Mutating a minibinder against an actinomycete tautomerase

The target, a tautomerase enzyme from Actinomycetes: MPLIDITCSPRVTDDAKRRLADELPHIVSVAVACAAEPYDGCLRPGDVLVRFRGADPFDRFDIDVLIEVRSKWFADRAADRDRRVAHIRDEVARIVPAGHLIGVYLSLPVAAWAQTEDG

The starting minibinder: GSEEIKEVFEALHEKTGGDPEKMFAILKRLIKEKGASDSILSQADFLIDSFFAAGNLSRQAQQSNFANVMNVVRYEDPELFDAVMDAMREVAS

The two are predicted to dock like this:
Amino acid sequence: MPLIDITCSPRVTDDAKRRLADELPHIVSVAVACAAEPYDGCLRPGDVLVRFRGADPFDRFDIDVLIEVRSKWFADRAADRDRRVAHIRDEVARIVPAGHLIGVYLSLPVAAWAQTEDG
Amino acid sequence: GSEEIKEVFEALHEKTGGDPEKMFAILKRLIKEKGASDSILSQADFLIDSFFAAGNLSRQAQQSNFANVMNVVRYEDPELFDAVMDAMREVAS
């Protein structure tokens, strides 16, 4: 289950943010799919978490869209980190207006996830 | 759904002698010939390139990645999915 945090500069419109929230779950699920954890094309509650982070006046933030992705480490996933992160960047570039500067970080921690069954 | 994709994978895997380069080349060709958008082609190219970059060419990994590609096609364009599945059945027959 990937976790997605999005930080946007003030010039990013609400429409662009809405599209990011709607489309990133699929985009990231494709980007991190591997043999150990394939993507079945179905997004259920709890499959992907997307959050927008607020800005602070002391931030030094010169990127228009920063996307931070955390996904569990698997060898097949880790072997291709550069191609996976570039895919996310390129797909996001189709969503946001031209001239927006996009940054993506993909982190693959050794991690565990647990949730209640009422999802 | 998923059983249909598995059956087509098995037929195509047998037809290509278990060669993932041949199998994924056929898959990419058929997706394009049946009218895939640039977005679908980009996602398919990414998944196939990532499969080869990972270095695990086992049958299980081939089947998983074949399913990943077909699930993306189904998510983006269900009519294209049906057309590509039919085309693959024809090639594998």
């Amino acid at each position: 289950m990937p976790l997605i945090d999005i930080t946007c500069s003030p010039r990013v419109t609400d429409d662009a943010k809405r599209r990011l929230a709607d489309e990133l779950p699929h985009i990231v699920s494709v980007a991190v799919a591997c043999a150990a954890e394939p993507y079945d094309g179905c997004l259920r509650p709890g499959d992907v978490l997307v959050r927008f982070r607020g800005a602070d006046p002391f931030d030094r933030f010169d990127i228009d869209v920063l996307i931070e992705v955390r996904s569990k480490w698997f060898a097949d996933r880790a072997a291709d980190r550069d191609r996976r992160v570039a895919h996310i960047r390129d797909e996001v570039a189709r969503i946001v207006p031209a001239g927006h500067l996009i940054g993506v970080y993909l982190s693959l921690p050794v991690a565990a996830w647990a949730q209640t069954e009422d999802g | 759904g998923s059983e249909e994709i598995k059956e087509v994978f098995e037929a195509l895997h047998e037809k290509t002698g278990g060669d993932p380069e041949k199998m994924f080349a056929i898959l990419k060709r058929l997706i394009k010939e049946k009218g895939a958008s640039d977005s679908i082609l980009s996602q398919a190219d990414f998944l196939i390139d990532s499969f080869f970059a990972a270095g695990n060419l086992s049958r299980q990994a081939q089947q998983s990645n074949f399913a990943n590609v077909m699930n993306v096609v189904r998510y983006e364009d269900p009519e294209l999915f049906d057309a590509v599945m039919d085309a693959m059945r024809e090639v594998a027959s």

The site spans target helices bearing H26, V30, D80 and R83, and a loop that includes A33 through G41. Binder helix 3 lays F46 and L47 against target V30, while helix 4 meets the loop and target H26. All structures and binding outcomes here come from computation, not measurement. Each round makes one mutation in the incumbent, the best binder so far.

What is the verdict on N68→H: tighter, looser or the same predicted binding? About the same, so the starting design stays. On helix 4, N68 hydrogen-bonds to the backbone of target Y39, whereas histidine rests against target A33 and Y39. Binder N71 also loses its bond to that backbone, while binder S50 and Y75 add contacts. The gains and losses may roughly cancel.

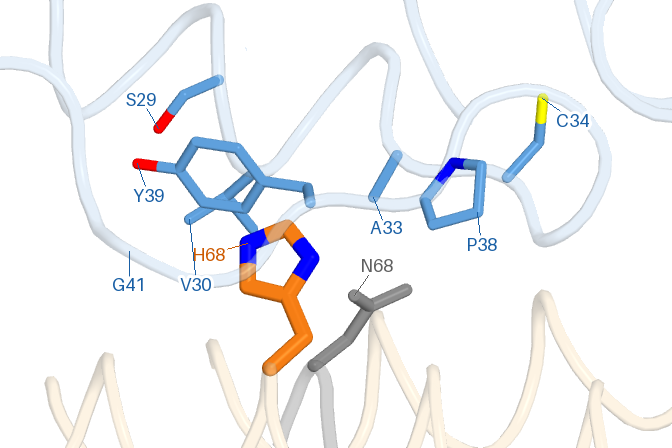
N68→H, with the old side chain gray, the new one orange and target residues, including A33 and Y39, blue. The close-ups each come from a single predicted structure, whose polar contacts are dashed; the discussion ignores those that don't recur across predictions.

Does D38→W weaken the predicted interaction? Yes, it does. On helix 3, D38 only grazes target R94, and tryptophan packs against it, while binder N71 loses its hydrogen bond to target Y39. The added packing may not repay that loss and the removal of a negative charge near arginine.

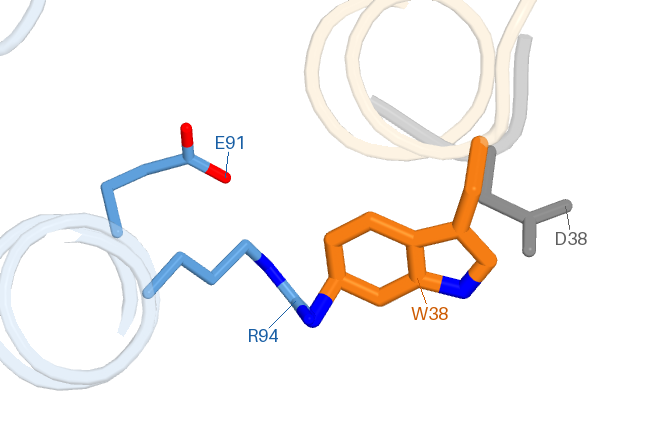
D38→W beside target E91 and R94.

Would Y75→N hurt the binder's grip? Yes, it is expected to weaken binding. The Y75 ring on helix 4 lies against target H26, a contact that the smaller asparagine probably cannot match. The variant cannot be placed reliably on the target, so its new contacts are unknown.

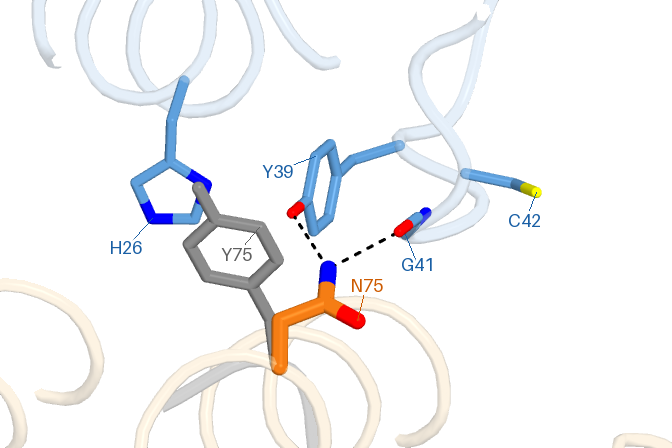
Y75→N near target H26, Y39, G41 and C42.

Which word fits the predicted binding of S64→G: stronger or weaker? Weaker. S64 on helix 4 brushes target C34, A35 and P38, and glycine keeps no consistent contact. That light touch may matter, or glycine's flexibility may destabilize the helix.

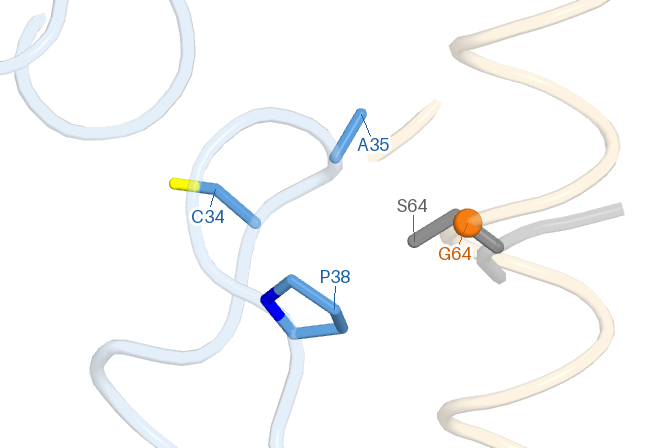
S64→G beside target C34, A35 and P38.

Is modelled binding tighter, looser or the same with N68→I? Tighter, and this variant becomes the incumbent. Isoleucine gives up the hydrogen bond to the target Y39 backbone and sits against target A33. Binder N71 loses its bond to Y39 too, while binder Y75 gains contact with target C42. A branched, nonpolar side chain appears to suit the alanine methyl group better than the more polar histidine does.

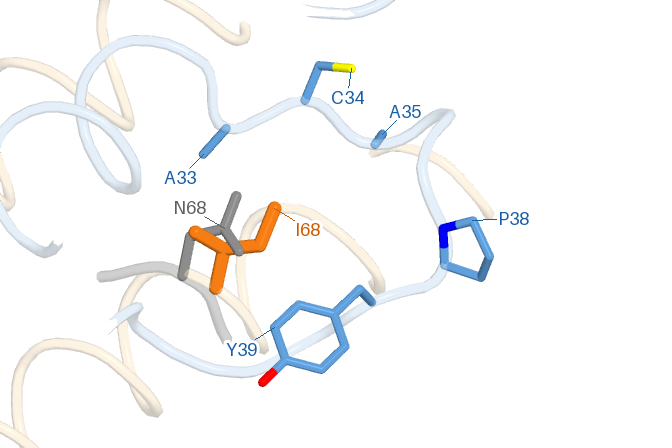
N68→I among target A33, C34, A35, P38 and Y39.

Does E76→Y weaken the computed interaction? Yes, greatly. E76 on helix 4 hydrogen-bonds to target H26, but tyrosine only skims target E23, H26 and I27. The binder shifts: its S39 and S42 bond to target E91, but its Q43 loses the bond to H26 and its A54 leaves target D76. The glutamate seems to help hold the binder in position.

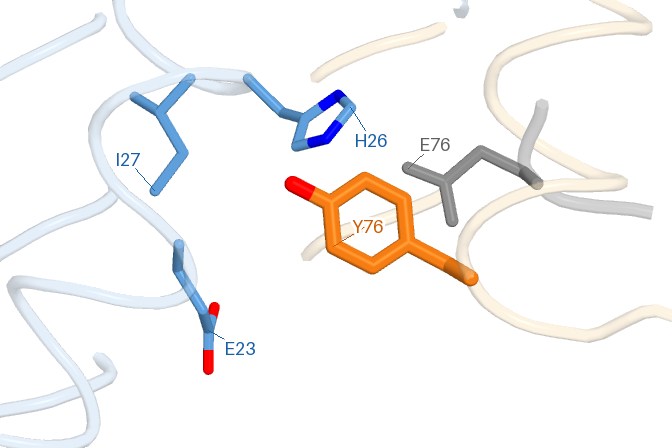
E76→Y near target E23, H26 and I27.

Would V72→Y hurt the binder's hold on the target? Yes, predicted binding falls sharply. V72 on helix 4 fits against target H26 and C42, while tyrosine lies on target V30 and Y39. Binder Q43 and E76 both lose their hydrogen bonds to H26, with Q43 turning to target H87. The ring is probably too bulky for the arrangement around H26.

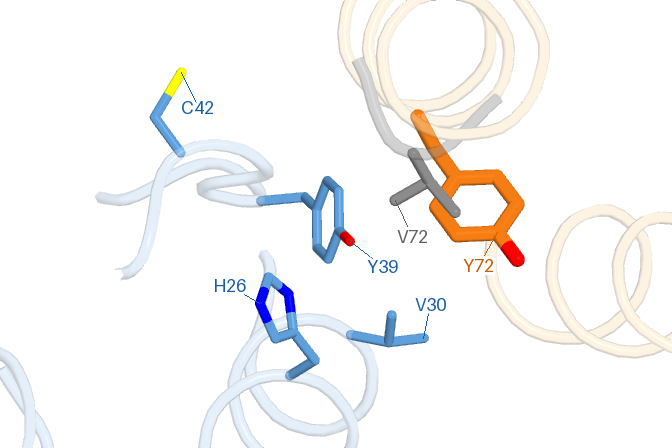
V72→Y among target H26, V30, Y39 and C42.

Stronger or weaker: which describes predicted binding after A53→T? Neither; it is about equal, and the incumbent keeps alanine. A53 on helix 3 scarcely reaches target D80. The larger threonine makes fuller contact, apparently without adding much.

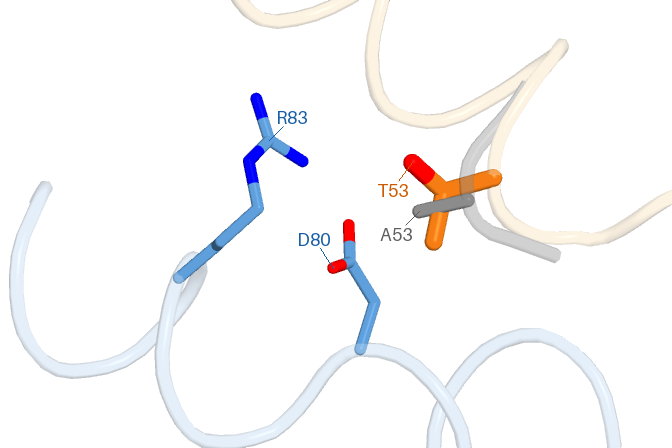
A53→T beside target D80 and R83.

What is the call on L47→S: tighter, looser or the same? Much looser, by prediction. L47 on helix 3 presses against target V30, pairing hydrophobic side chains. The serine variant has no dependable modelled placement, but a small polar group would plausibly cover the valine poorly.

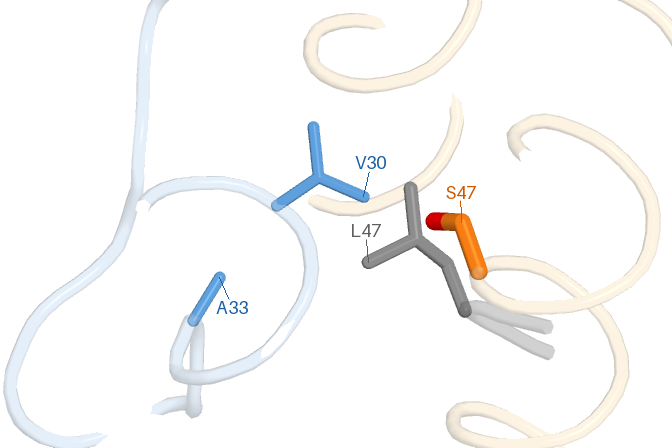
L47→S near target V30 and A33.

Does Y75→E weaken the modelled interaction? Yes, by a wide margin. In the incumbent, Y75 spreads across target H26, C42 and R44, whereas glutamate rests only on target G41. No salt bridge to R44 appears, so the charge seems to offer little in exchange for the broad ring.

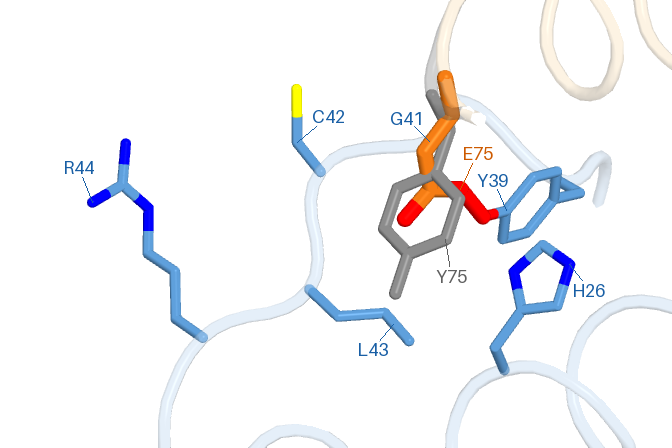
Y75→E with target residues including H26, G41, C42 and R44.

Would S50→K hurt the binder's grip? Yes, binding is expected to be far weaker. S50 on helix 3 hydrogen-bonds to target D80. Lysine forms a salt bridge with D80 and lies against target R83 and R84, bringing its positive charge close to that of R83. Repulsion and crowding probably outweigh the new bridge.

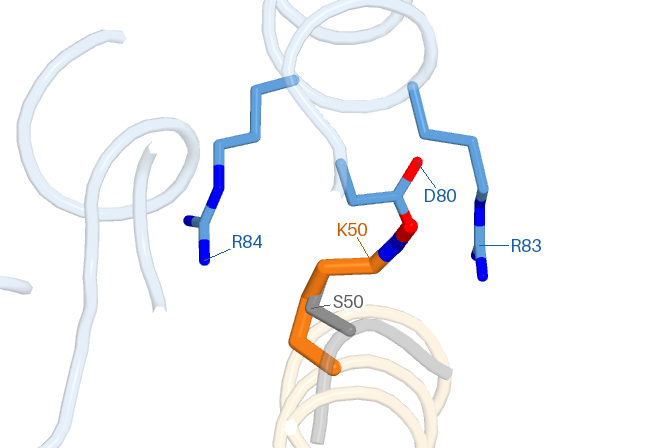
S50→K among target D80, R83 and R84.

Is stronger or weaker the word for Y75→D? Weaker, and the predicted drop is large. Tyrosine's packing against target H26, C42 and R44 gives way to glancing contact with target H26, Y39 and G41, although binder V72 gains contact with Y39. With asparagine and glutamate also losing, the missing ring is a likelier common cause than charge alone.

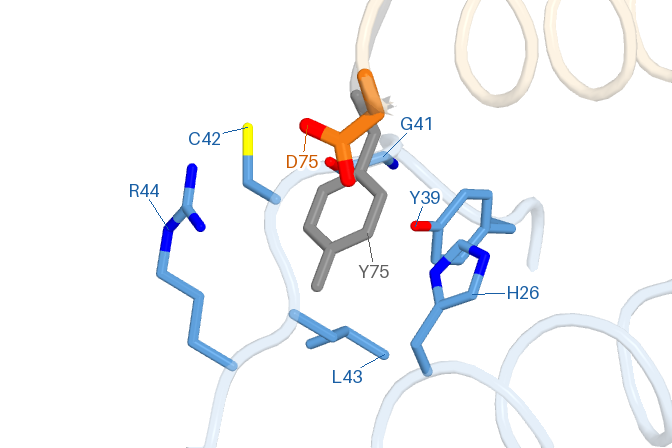
Y75→D with target residues including H26, Y39, G41 and R44.

Tighter, looser or the same: where does E76→P leave predicted binding? Looser. Proline has no lasting target contact in place of the hydrogen bond to target H26, and it may distort helix 4. The binder shifts again, gaining polar contacts with target E91 and R94 while its Q43 and S50 lose their bonds to target H26 and D80, respectively. As with tyrosine, the exchange appears unfavorable.

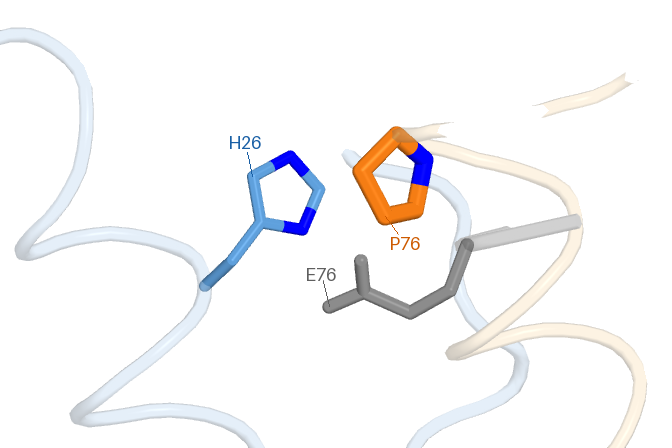
E76→P beside target H26.

Does N65→Y weaken the predicted interaction? No, it tightens it, and this variant, which retains I68, becomes the incumbent. N65 on helix 4 makes no persistent contact, but tyrosine reaches target C34 and A35. Binder V72 also picks up target Y39, while binder Y75 lets go of target C42. The ring probably helps by covering loop surface beyond asparagine's reach.

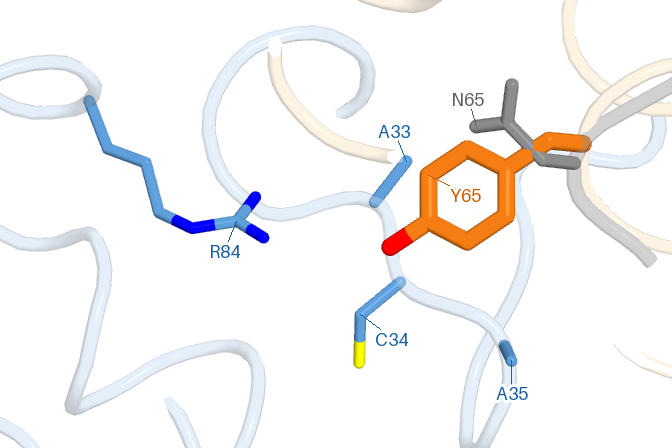
N65→Y near target A33, C34, A35 and R84.

Would I68→N hurt the binder's hold? Yes, it is predicted to weaken it severely. Restoring asparagine recovers the hydrogen bond to the target Y39 backbone but gives up packing against target A33 and P38. Binder S64 also loses its packing with target A35, and binder Y65 with C34 and A35. This suggests that isoleucine helps seat its neighbors on the loop.

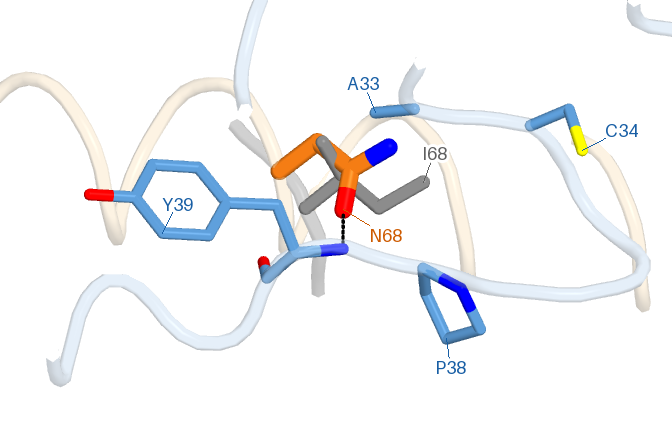
I68→N among target A33, C34, P38 and Y39.

Which word suits modelled binding with L47→D: stronger or weaker? Weaker, by a great deal. Leucine covers target V30, and burying a charged aspartate there would likely be costly. No trustworthy placement emerges to confirm this, but the serine result also points to a need for hydrophobic contact.

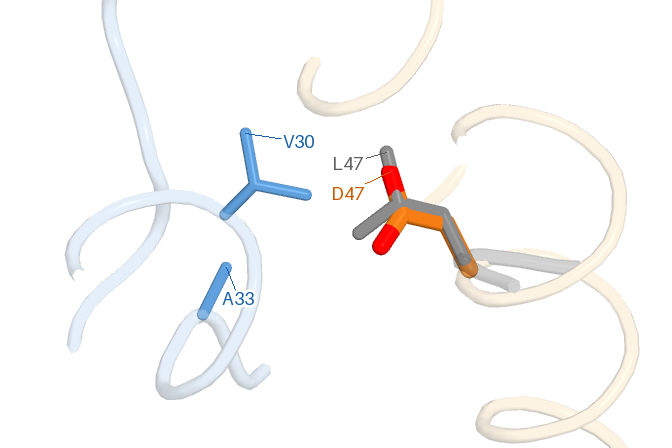
L47→D near target V30 and A33, with the variant laid onto the earlier design's pose.

The best design overall carries N68→I + N65→Y. It is predicted to bind far better than the start, and its interface is modelled with confidence.

Its sequence: GSEEIKEVFEALHEKTGGDPEKMFAILKRLIKEKGASDSILSQADFLIDSFFAAGNLSRQAQQSYFAIVMNVVRYEDPELFDAVMDAMREVAS

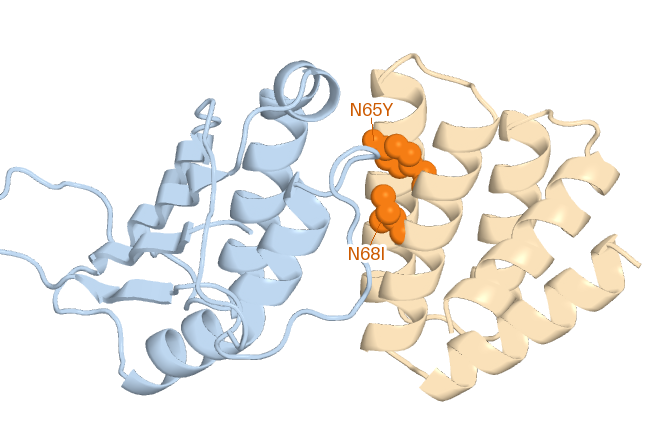
The whole final complex, with the target pale blue, the binder pale orange and the side chains from N68→I + N65→Y as orange spheres.

Against this target, the predictions favor packing along the loop from A33 to P38, with an aromatic ring at binder position 65, a branched hydrophobic residue at 68 and serine over glycine at 64. Around target H26, they favor a compact V72, an aromatic Y75 and hydrogen bonds from E76 and Q43 on the binder.

On helix 3, they favor hydrophobic L47 against target V30 and small, polar S50 beside target D80 and R83, while position 53 accepts alanine or threonine. In the final model, binder F46 also lies against target V30, A31, R83, R84 and H87, and binder D49 forms a salt bridge with R83, though no round tests F46, D49 or Q43.

The predictions disfavor small polar or acidic replacements at binder positions 47 and 75, lysine at 50, large rings at 38 and 72, and tyrosine or proline at 76. They also favor judging each contact with its surroundings, since a new hydrogen bond or salt bridge can accompany weaker predicted binding when packing is lost or a like charge sits nearby.